A binder for Syntaxin 7, a SNARE protein involved in membrane fusion, faces a mixed chemical problem. The helices at this site present small hydrophobic patches among glutamines and charged side chains, with loops alongside, so covering nonpolar surface also means accommodating polar groups. Every structure and binding outcome here comes from a prediction model, and none has been measured.

Target sequence: MSYIPGIGGDPAQLAQRISSNIQKITQCSVEIQRALNQLGTPQDSPELRQQLQQKQQYTNQLAKETDKYIKEFGSLPTTPSEQRQRKIQKDRLVAEFTTSLTNFQKVQRQAAEREKEFVARVRAGSRVSGGFPEESSKERNLVSWESIEANVENAEVHVQQANQQLSRAADYQ

Starting binder, a two-helix minibinder: MEDEDDDDDEDYDDDDLRQILLFFLMIYNMLINANSPDEAEELLELYEKAVRRLRRIRRRIRRQRRA

Modelled complex:
């Protein structure tokens, strides 16, 4: 019998934080979808568009935070008697998180399509109120071209690693 | 008969898929912070290329799935 549960970090508390964030990501995805559906309708407003942007940023922050917690959960020390249970729990949390990310990414693709439509209008010279910030009032969010290239390179590495792992698991030869 | 249990990798690893999905979140975050329509369009093109690559990978996996 385990004499002292949770002797290092607190795996139960981390798991609860992960599960709570996953539920929030799911709810935010529903709200983002509703806001996207209202763009271009009479319910469209500057306030709606601001809430949509804020919700997308918040959800992105939740996803990054959840990934951090999962990494921390996986690095917690375990006793030999708890090792199997801890792995089962982590795998379940990762699967649930991945499902929530998949749902969020679907909604994010719809938002990207709307952004593409807006950019096309701006290029055609049509008069559109709103859109890009008129003057960068957000100093913290500036992204240099160097940051963009670094993030793209990092993302390509992650995609390649995933492809290699999937090939190994699939026995595809 | 004691299987190697439930940590064998008979199926695709959700951890790998998680990393790909987090990549899409990162690109989109850059897109909503873009400073010009030209930057936004370049990021949208990158996003669409990544979607096509992921879709291709998922199709390969489905074809390679064991019965």
């Amino acid at each position: 019998m385990s004499y002292i549960p949770g002797i290092g970090g607190d795996p139960a508390q981390l798991a609860q934080r992960i599960s709570s964030n996953i539920q929030k990501i799911t709810q935010c995805s529903v709200e983002i979808q509703r806001a996207l559906n209202q763009l271009g309708t009479p319910q469209d407003s500057p306030e709606l568009r601001q809430q949509l942007q804020q919700k997308q940023q918040y959800t992105n922050q939740l996803a990054k935070e959840t990934d951090k917690y999962i990494k921390e959960f996986g690095s917690l020390p375990t006793t030999p008697s708890e090792q199997r249970q801890r792995k089962i729990q982590k795998d379940r949390l990762v699967a649930e998180f991945t499902t929530s990310l998949t749902n969020f990414q679907k909604v994010q693709r719809q938002a990207a399509e709307r952004e593409k439509e807006f950019v096309a209008r701006v290029r055609a010279g049509s008069r559109v109120s709103g859109g890009f910030p008129e003057e960068s009032s957000k100093e913290r969010n500036l992204v240099s071209w160097e940051s963009i290239e670094a993030n793209v390179e990092n993302a390509e590495v992650h995609v390649q690693q995933a492809n290699q792992q999937l090939s190994r698991a699939a026995d595809y030869q | 008969m004691e299987d190697e249990d439930d940590d064998d990798d008979e199926d695709y690893d959700d951890d790998d898929l998680r990393q790909i999905l987090l990549f899409f979140l990162m690109i989109y975050n850059m897109l909503i912070n873009a400073n010009s329509p030209d930057e936004a369009e370049e990021l949208l093109e990158l996003y669409e290329k990544a979607v096509r690559r992921l879709r291709r990978i998922r199709r390969r996996i489905r074809r390679q799935r064991r019965a």

All mutations are in the binder. Each candidate is made from the current lead, initially the starting binder, and compared with it.

What effect does M26E+Y28N have on affinity? In the first helix, Met26 rests on target Asn151, while Tyr28 hydrogen-bonds to target Gln56 and covers Gln108, Ala111 and Ala112.

Prediction: Affinity increases, and this candidate becomes the current lead. Glu26 forms a salt bridge with target Lys64, while the smaller Asn28 still touches Gln108. The charge pair may explain the gain, but neither mutation is tested alone.

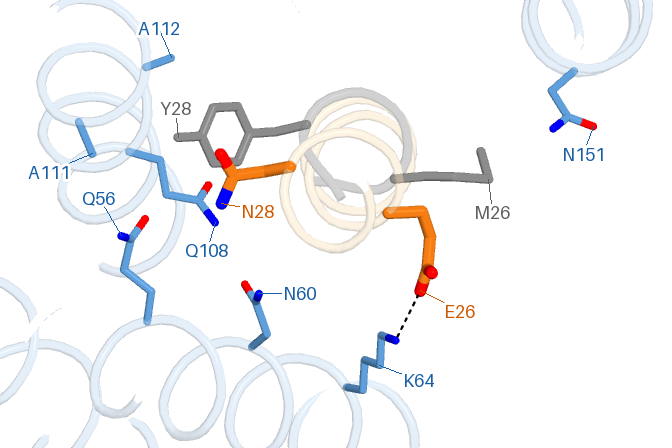
M26E+Y28N near target Gln56, Lys64 and Gln108, with old side chains gray, new ones orange and target residues blue. These views use one predicted model apiece and draw its polar contacts as dashes; the text counts only contacts that most of the models share.

Does L25A+M30Q+N33Q weaken the interaction? In the first helix, Leu25 meets target Asn60 and Phe104, Met30 meets target Val143 and Ile148, and Asn33 hydrogen-bonds to target Gln57.

Prediction: No, it tightens greatly, and all three mutations are carried forward. The binder shifts, Ala25 makes a backbone hydrogen bond to target Asn60, and both glutamines make backbone hydrogen bonds to target Arg140. Gln30 also bonds to the backbone of target Val143, while binder Phe23 settles against target Val143, Trp145 and Ile148. Together, the mutations appear to secure the target loop.

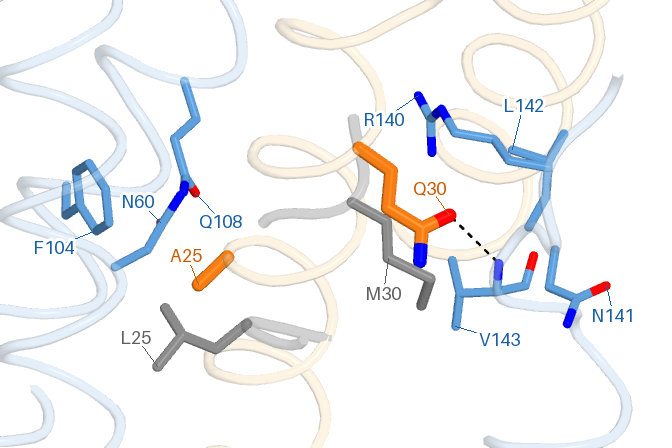
L25A and M30Q near target Asn60, Phe104, Arg140 and Val143.

Should D38N+E39Q be avoided? Early in the second helix, Asp38 pairs with target Arg123, and Glu39 pairs with target Arg140 and touches Leu142.

Prediction: Yes, binding drops sharply. The binder shifts, Asn38 keeps a hydrogen bond to Arg123, and Gln39 has no lasting partner. Amides preserve shape but remove charge, so losing the salt bridges is the likely cost.

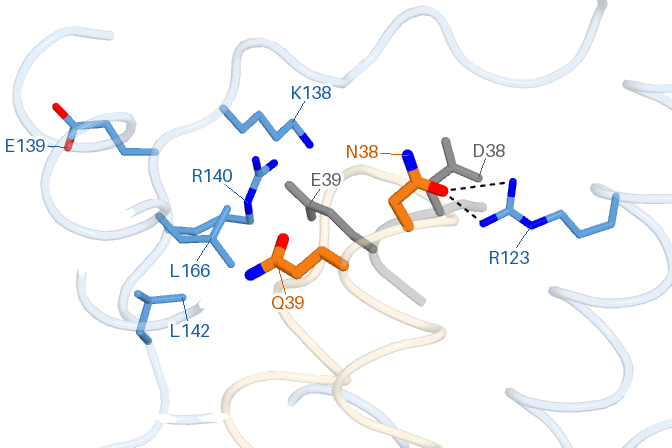
D38N+E39Q near target Arg123, Arg140 and Leu142.

How does F24Y affect affinity? Phe24, in the first helix, lies against target Gln105.

Prediction: Affinity decreases. Tyr24 adds a hydrogen bond to Gln105 and reaches target Gln108, so the contacts do not explain the loss.

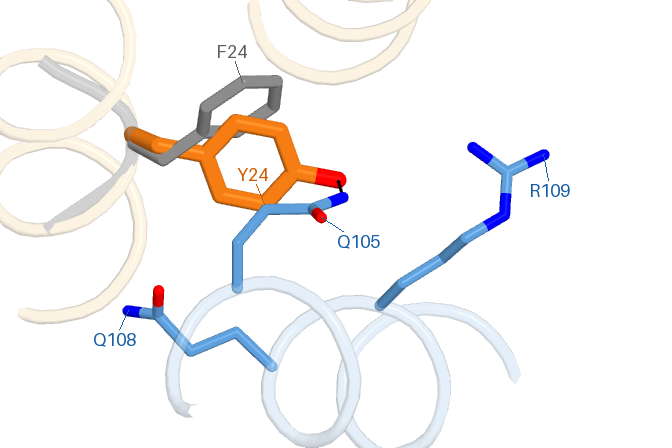
F24Y near target Gln105, Gln108 and Arg109.

Does D38A weaken the interaction? Asp38 forms a salt bridge with target Arg123.

Prediction: Yes, severely. Ala38 has no stable contact, and the binder shifts, taking its Phe23 away from target Val143 and Trp145. This single mutation supports the idea that the negative charge helps position the binder.

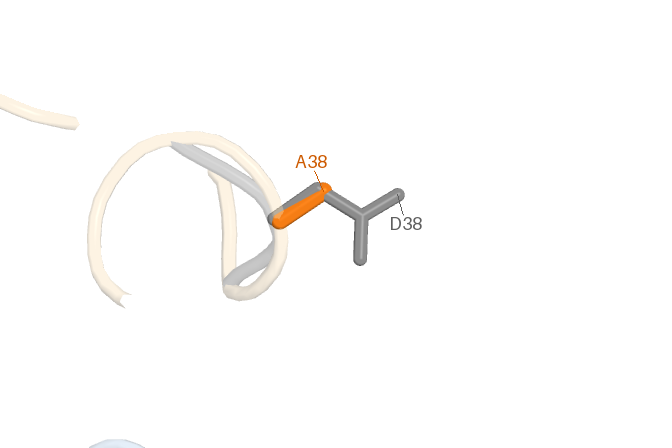
D38A, with the old binder overlaid on the new pose and no target residue near enough to draw.

Should L43I+L54V be avoided? In the second helix, Leu43 sits on target Leu142, and Leu54 grazes target Gln105.

Prediction: Yes, binding falls steeply. Neither replacement holds a contact, and binder Phe23 loses target Val143 and Trp145. Both new side chains branch close to the backbone, which may limit their reach and strain the helix.

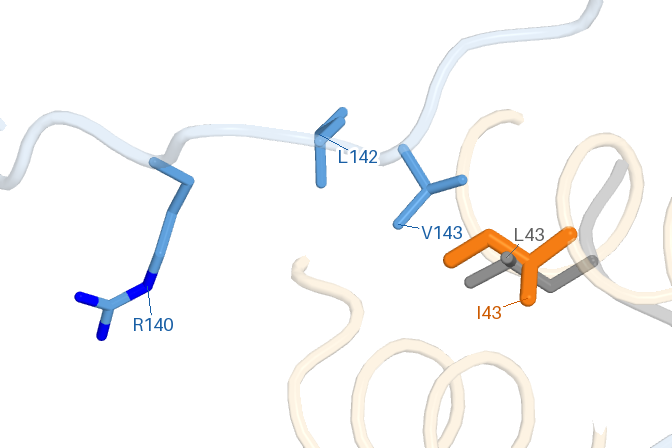
L43I near target Arg140, Leu142 and Val143.

What does L44A+E48W do to affinity? In the second helix, Leu44 contacts target Ala112 and Lys116, while Glu48 lies near the similarly charged target Glu113.

Prediction: Affinity decreases greatly. The binder moves, placing Ala44 on target Ile148 and Asn151 and Trp48 on target Ala155, while binder Phe23 loses its hydrophobic patch. Any relief of repulsion seems outweighed by the altered packing.

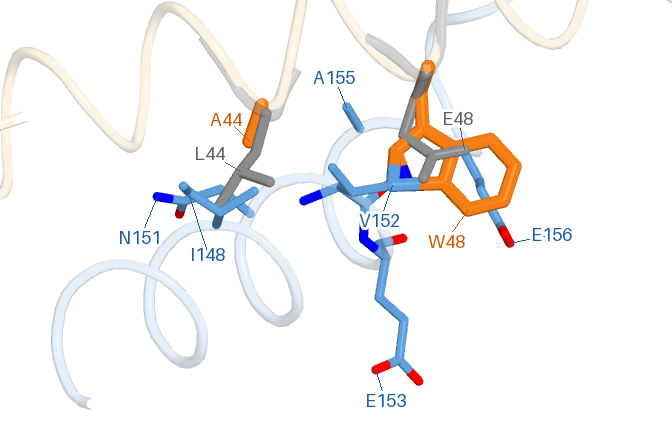
L44A+E48W near target Ile148, Asn151 and Ala155, with the old binder overlaid on the new pose.

Does E2D+F24Y+P37I weaken the interaction? Glu2, in the binder's tail, has no regular partner. Phe24 touches target Gln105, and Pro37, at the start of the second helix, touches target Arg123 and Phe132.

Prediction: Yes, it weakens. Asp2 stays free, Tyr24 extends to target Gln108 and Arg109, and Ile37 trades Phe132 for target Val119 and Val122. The binder shifts and its Gln30 releases target Val143. Since F24Y is unfavorable alone, the role of P37I is unclear.

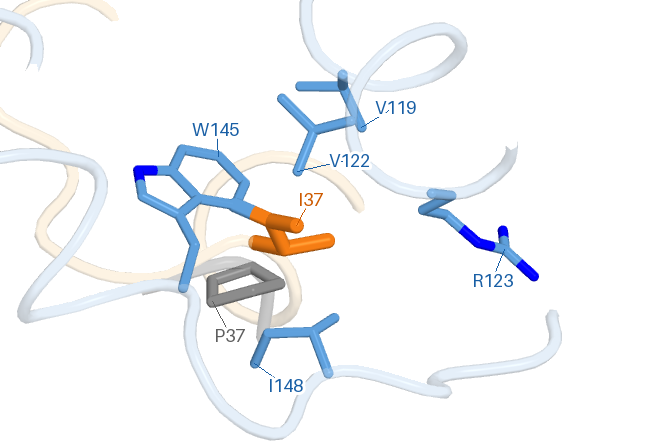
P37I near target Val119, Val122 and Arg123, with the old binder overlaid on the new pose.

Should F23E+L31A be avoided? In the first helix, Phe23 nestles against target Val143, Trp145 and Ile148, and Leu31 against target Ala112 and Glu115.

Prediction: Yes, binding drops heavily. The binder adopts a different pose in which neither new residue keeps a contact. A carboxylate suits a hydrophobic patch poorly, and alanine has little reach, so either could be responsible.

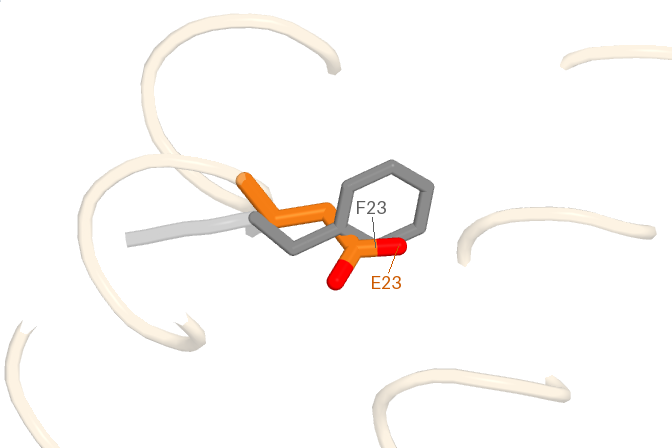
F23E, with the old binder overlaid on the new pose and no target residue within drawing range.

How does L43N change affinity? Leu43 leans on Leu142 in the target loop.

Prediction: Affinity decreases substantially. Asn43 finds no partner, the binder shifts, and its Phe23 leaves target Val143 and Trp145. As isoleucine also misses Leu142, leucine's shape probably matters along with its hydrophobicity.

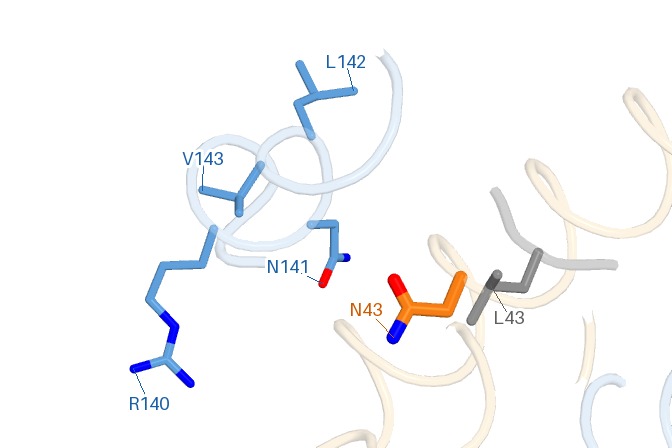
L43N near target Arg140, Asn141, Leu142 and Val143.

Does R18I weaken the interaction? Arg18, in the first helix, pairs with target Asp67 and lies along Phe97.

Prediction: No, it is essentially unaffected, and the current lead stays. Ile18 gives up the salt bridge but retains Phe97, suggesting that nonpolar contact can suffice here.

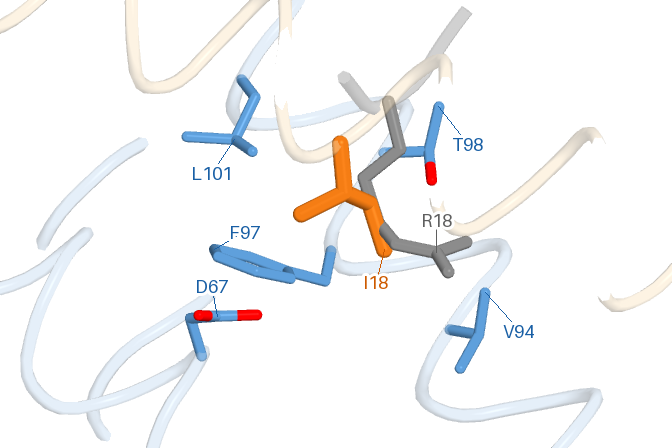
R18I near target Asp67, Phe97 and Leu101.

Should S36D be avoided? Ser36, in the loop joining the binder's helices, only brushes target Phe132.

Prediction: Yes, binding drops. Asp36 has no persistent contact, while binder Phe23 loses target Trp145 and binder Glu41 loses target Val119. The added charge may disturb the turn, though the contacts give no clear cause.

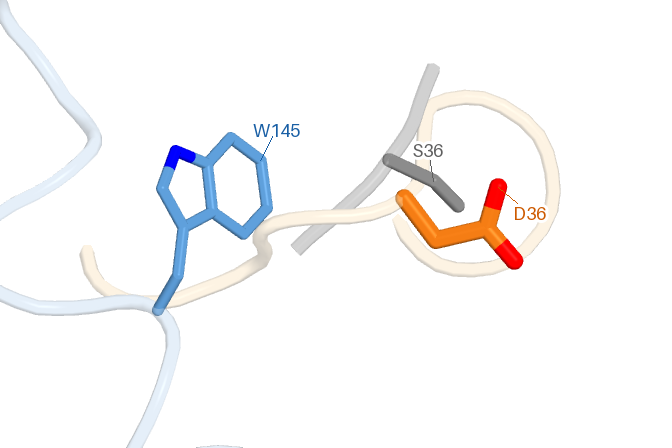
S36D near target Trp145, with the old binder overlaid on the new pose.

What effect does P37Q+L44Q+V51E have on affinity? Along the second helix, Pro37 meets target Arg123 and Phe132, Leu44 meets target Ala112 and Lys116, and Val51 meets target Arg109.

Prediction: Affinity decreases sharply. In a different pose, Glu51 forms a salt bridge with Arg109, but Gln37 only skims Arg123 and Gln44 only skims Lys116. The new charge pair apparently cannot make up for the lost packing.

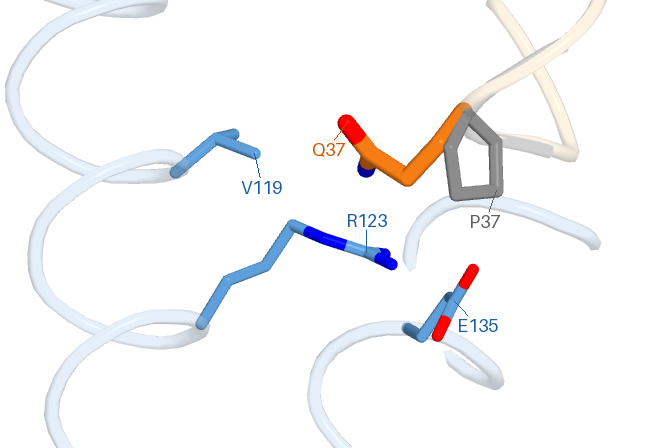
P37Q near target Val119, Arg123 and Glu135, with the old binder overlaid on the new pose.

Does R18P weaken the interaction? Arg18 engages target Asp67 and Phe97.

Prediction: Yes, greatly. Pro18 still touches Phe97, but binder Asn28 and Tyr47 lose hydrogen bonds to target Gln56 and the Arg109 backbone, respectively. Isoleucine also lacks the salt bridge and is tolerated, so proline's disruption of the helix is the likelier cause.

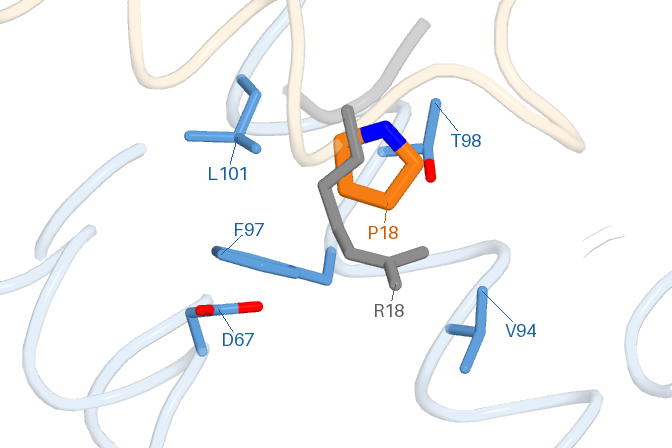
R18P near target Asp67, Phe97 and Leu101.

Should L22Y+P37I be avoided? Leu22, in the first helix, fits against target Ala63, Asp67 and Leu101, and Pro37 against target Arg123 and Phe132.

Prediction: Yes, binding looks much poorer, and the binder cannot be placed reliably. Tyrosine may be too bulky for the space Leu22 fills, but there are no trustworthy contacts to confirm it.

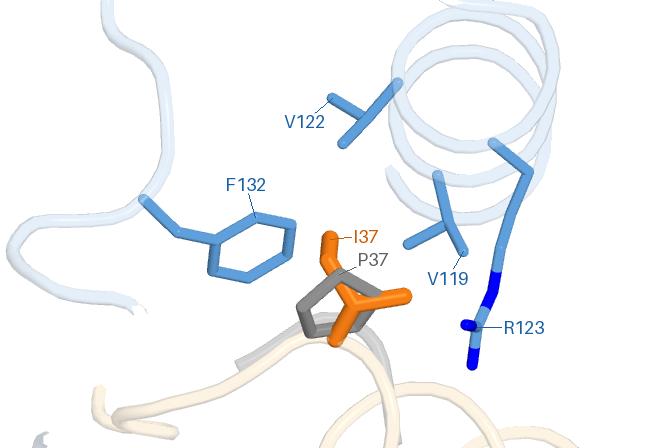
P37I near target Val119, Arg123 and Phe132, with the candidate overlaid on the earlier design's pose.

How does Y47Q affect affinity? Tyr47, in the second helix, hydrogen-bonds to target Gln105 and the backbone of Arg109, and packs against Arg109 and Ala112.

Prediction: Affinity increases, making this the current lead. Gln47 only lightly touches target Gln108 and Ala112, but binder Phe24 gains target Gln108 and Arg109, and binder Ala25 gains target Phe104. Removing the ring may let the first helix sit more snugly.

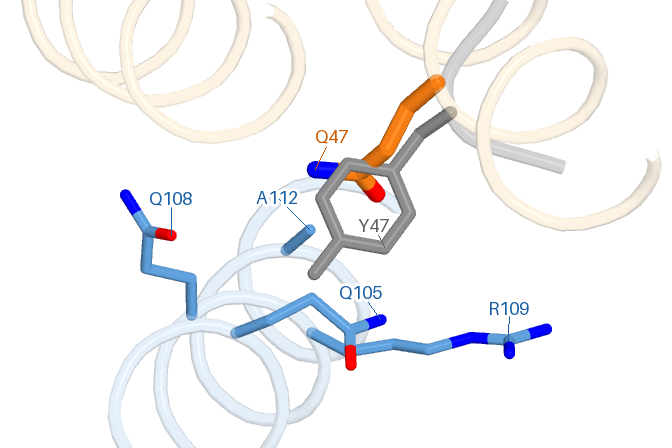
Y47Q near target Gln105, Gln108, Arg109 and Ala112.

Does V51E weaken the interaction? Val51 rests against target Arg109.

Prediction: No, it is about the same, and the mutation is not kept. Glu51 preserves the packing and adds a salt bridge to Arg109, perhaps only repaying the cost of shedding water. This hints that the glutamines caused the loss with P37Q+L44Q+V51E, although the lead differed then.

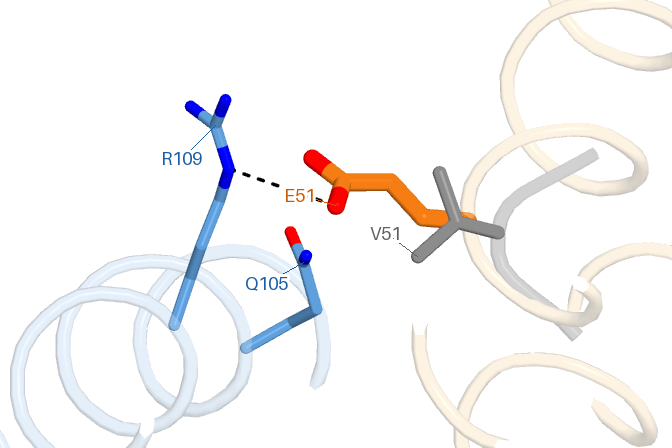
V51E near target Gln105 and Arg109.

Should Y12R+E39F be avoided? Tyr12, in the first helix, has no consistent partner, while Glu39 touches target Leu142.

Prediction: Yes, binding appears far weaker, with no dependable pose. An aromatic ring may suit the loop near target Arg140 less well than an acid, but the two mutations cannot be separated.

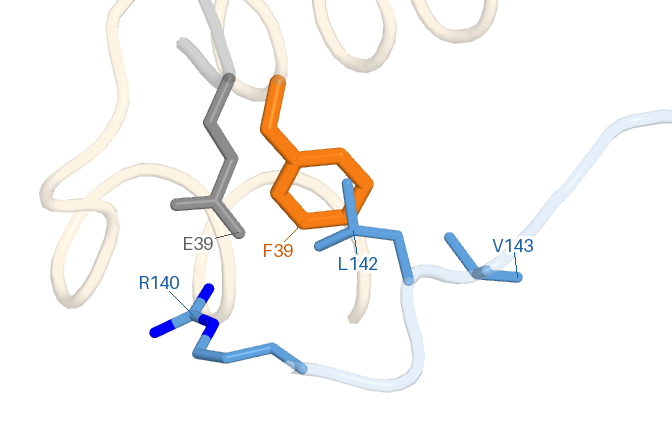
E39F near target Arg140, Leu142 and Val143, with the candidate overlaid on the earlier design's pose.

What does L54I do to affinity? Leu54 lies against target Gln105.

Prediction: There is no discernible effect, so the current lead stands. Ile54 keeps that contact as the binder shifts, with its Glu42 gaining target Trp145 and its Phe23 losing Val143, Ser144 and Trp145. This position seems to accept either isomer.

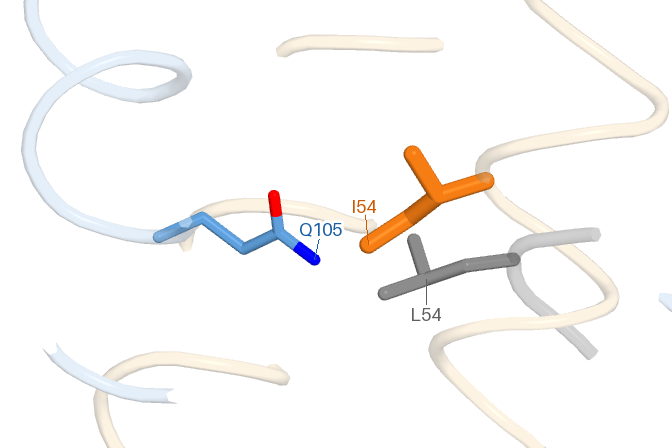
L54I near target Gln105.

The best design overall carries L25A+M26E+Y28N+M30Q+N33Q+Y47Q. It is predicted to bind far better than the starting binder, with a confidently modelled interface.

Final sequence: MEDEDDDDDEDYDDDDLRQILLFFAEINNQLIQANSPDEAEELLELQEKAVRRLRRIRRRIRRQRRA

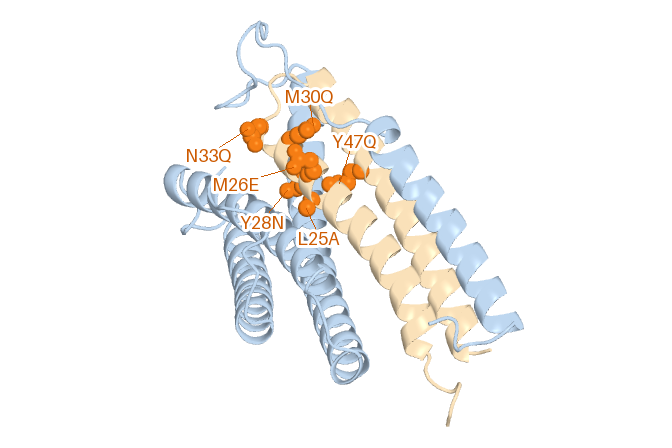
The final complex, with the target pale blue, the binder pale orange and side chains that differ from the start as orange spheres.

The predictions favor a binder that grips the target's helices and the neighboring loop together. Single mutations give the clearest support to Asp38 opposite target Arg123, Leu43 on target Leu142, phenylalanine over tyrosine at binder position 24, and glutamine over tyrosine at 47. Combined mutations suggest keeping hydrophobic Phe23 against target Val143, Trp145 and Ile148, leucines at binder positions 22, 31 and 44, Pro37 beside target Phe132, and an acid at binder position 39. The favored first helix also has Glu26 facing target Lys64, Gln30 bonding to the loop backbone, small residues at 25 and 28, and Gln33, though these are only tested in groups.

Binder positions 18, 51 and 54 allow some freedom. The predictions argue against proline at 18, aspartate at 36, removing the charge at 38 and replacing the packing leucines with small or polar residues. An extra hydrogen bond or salt bridge does not by itself ensure better predicted binding.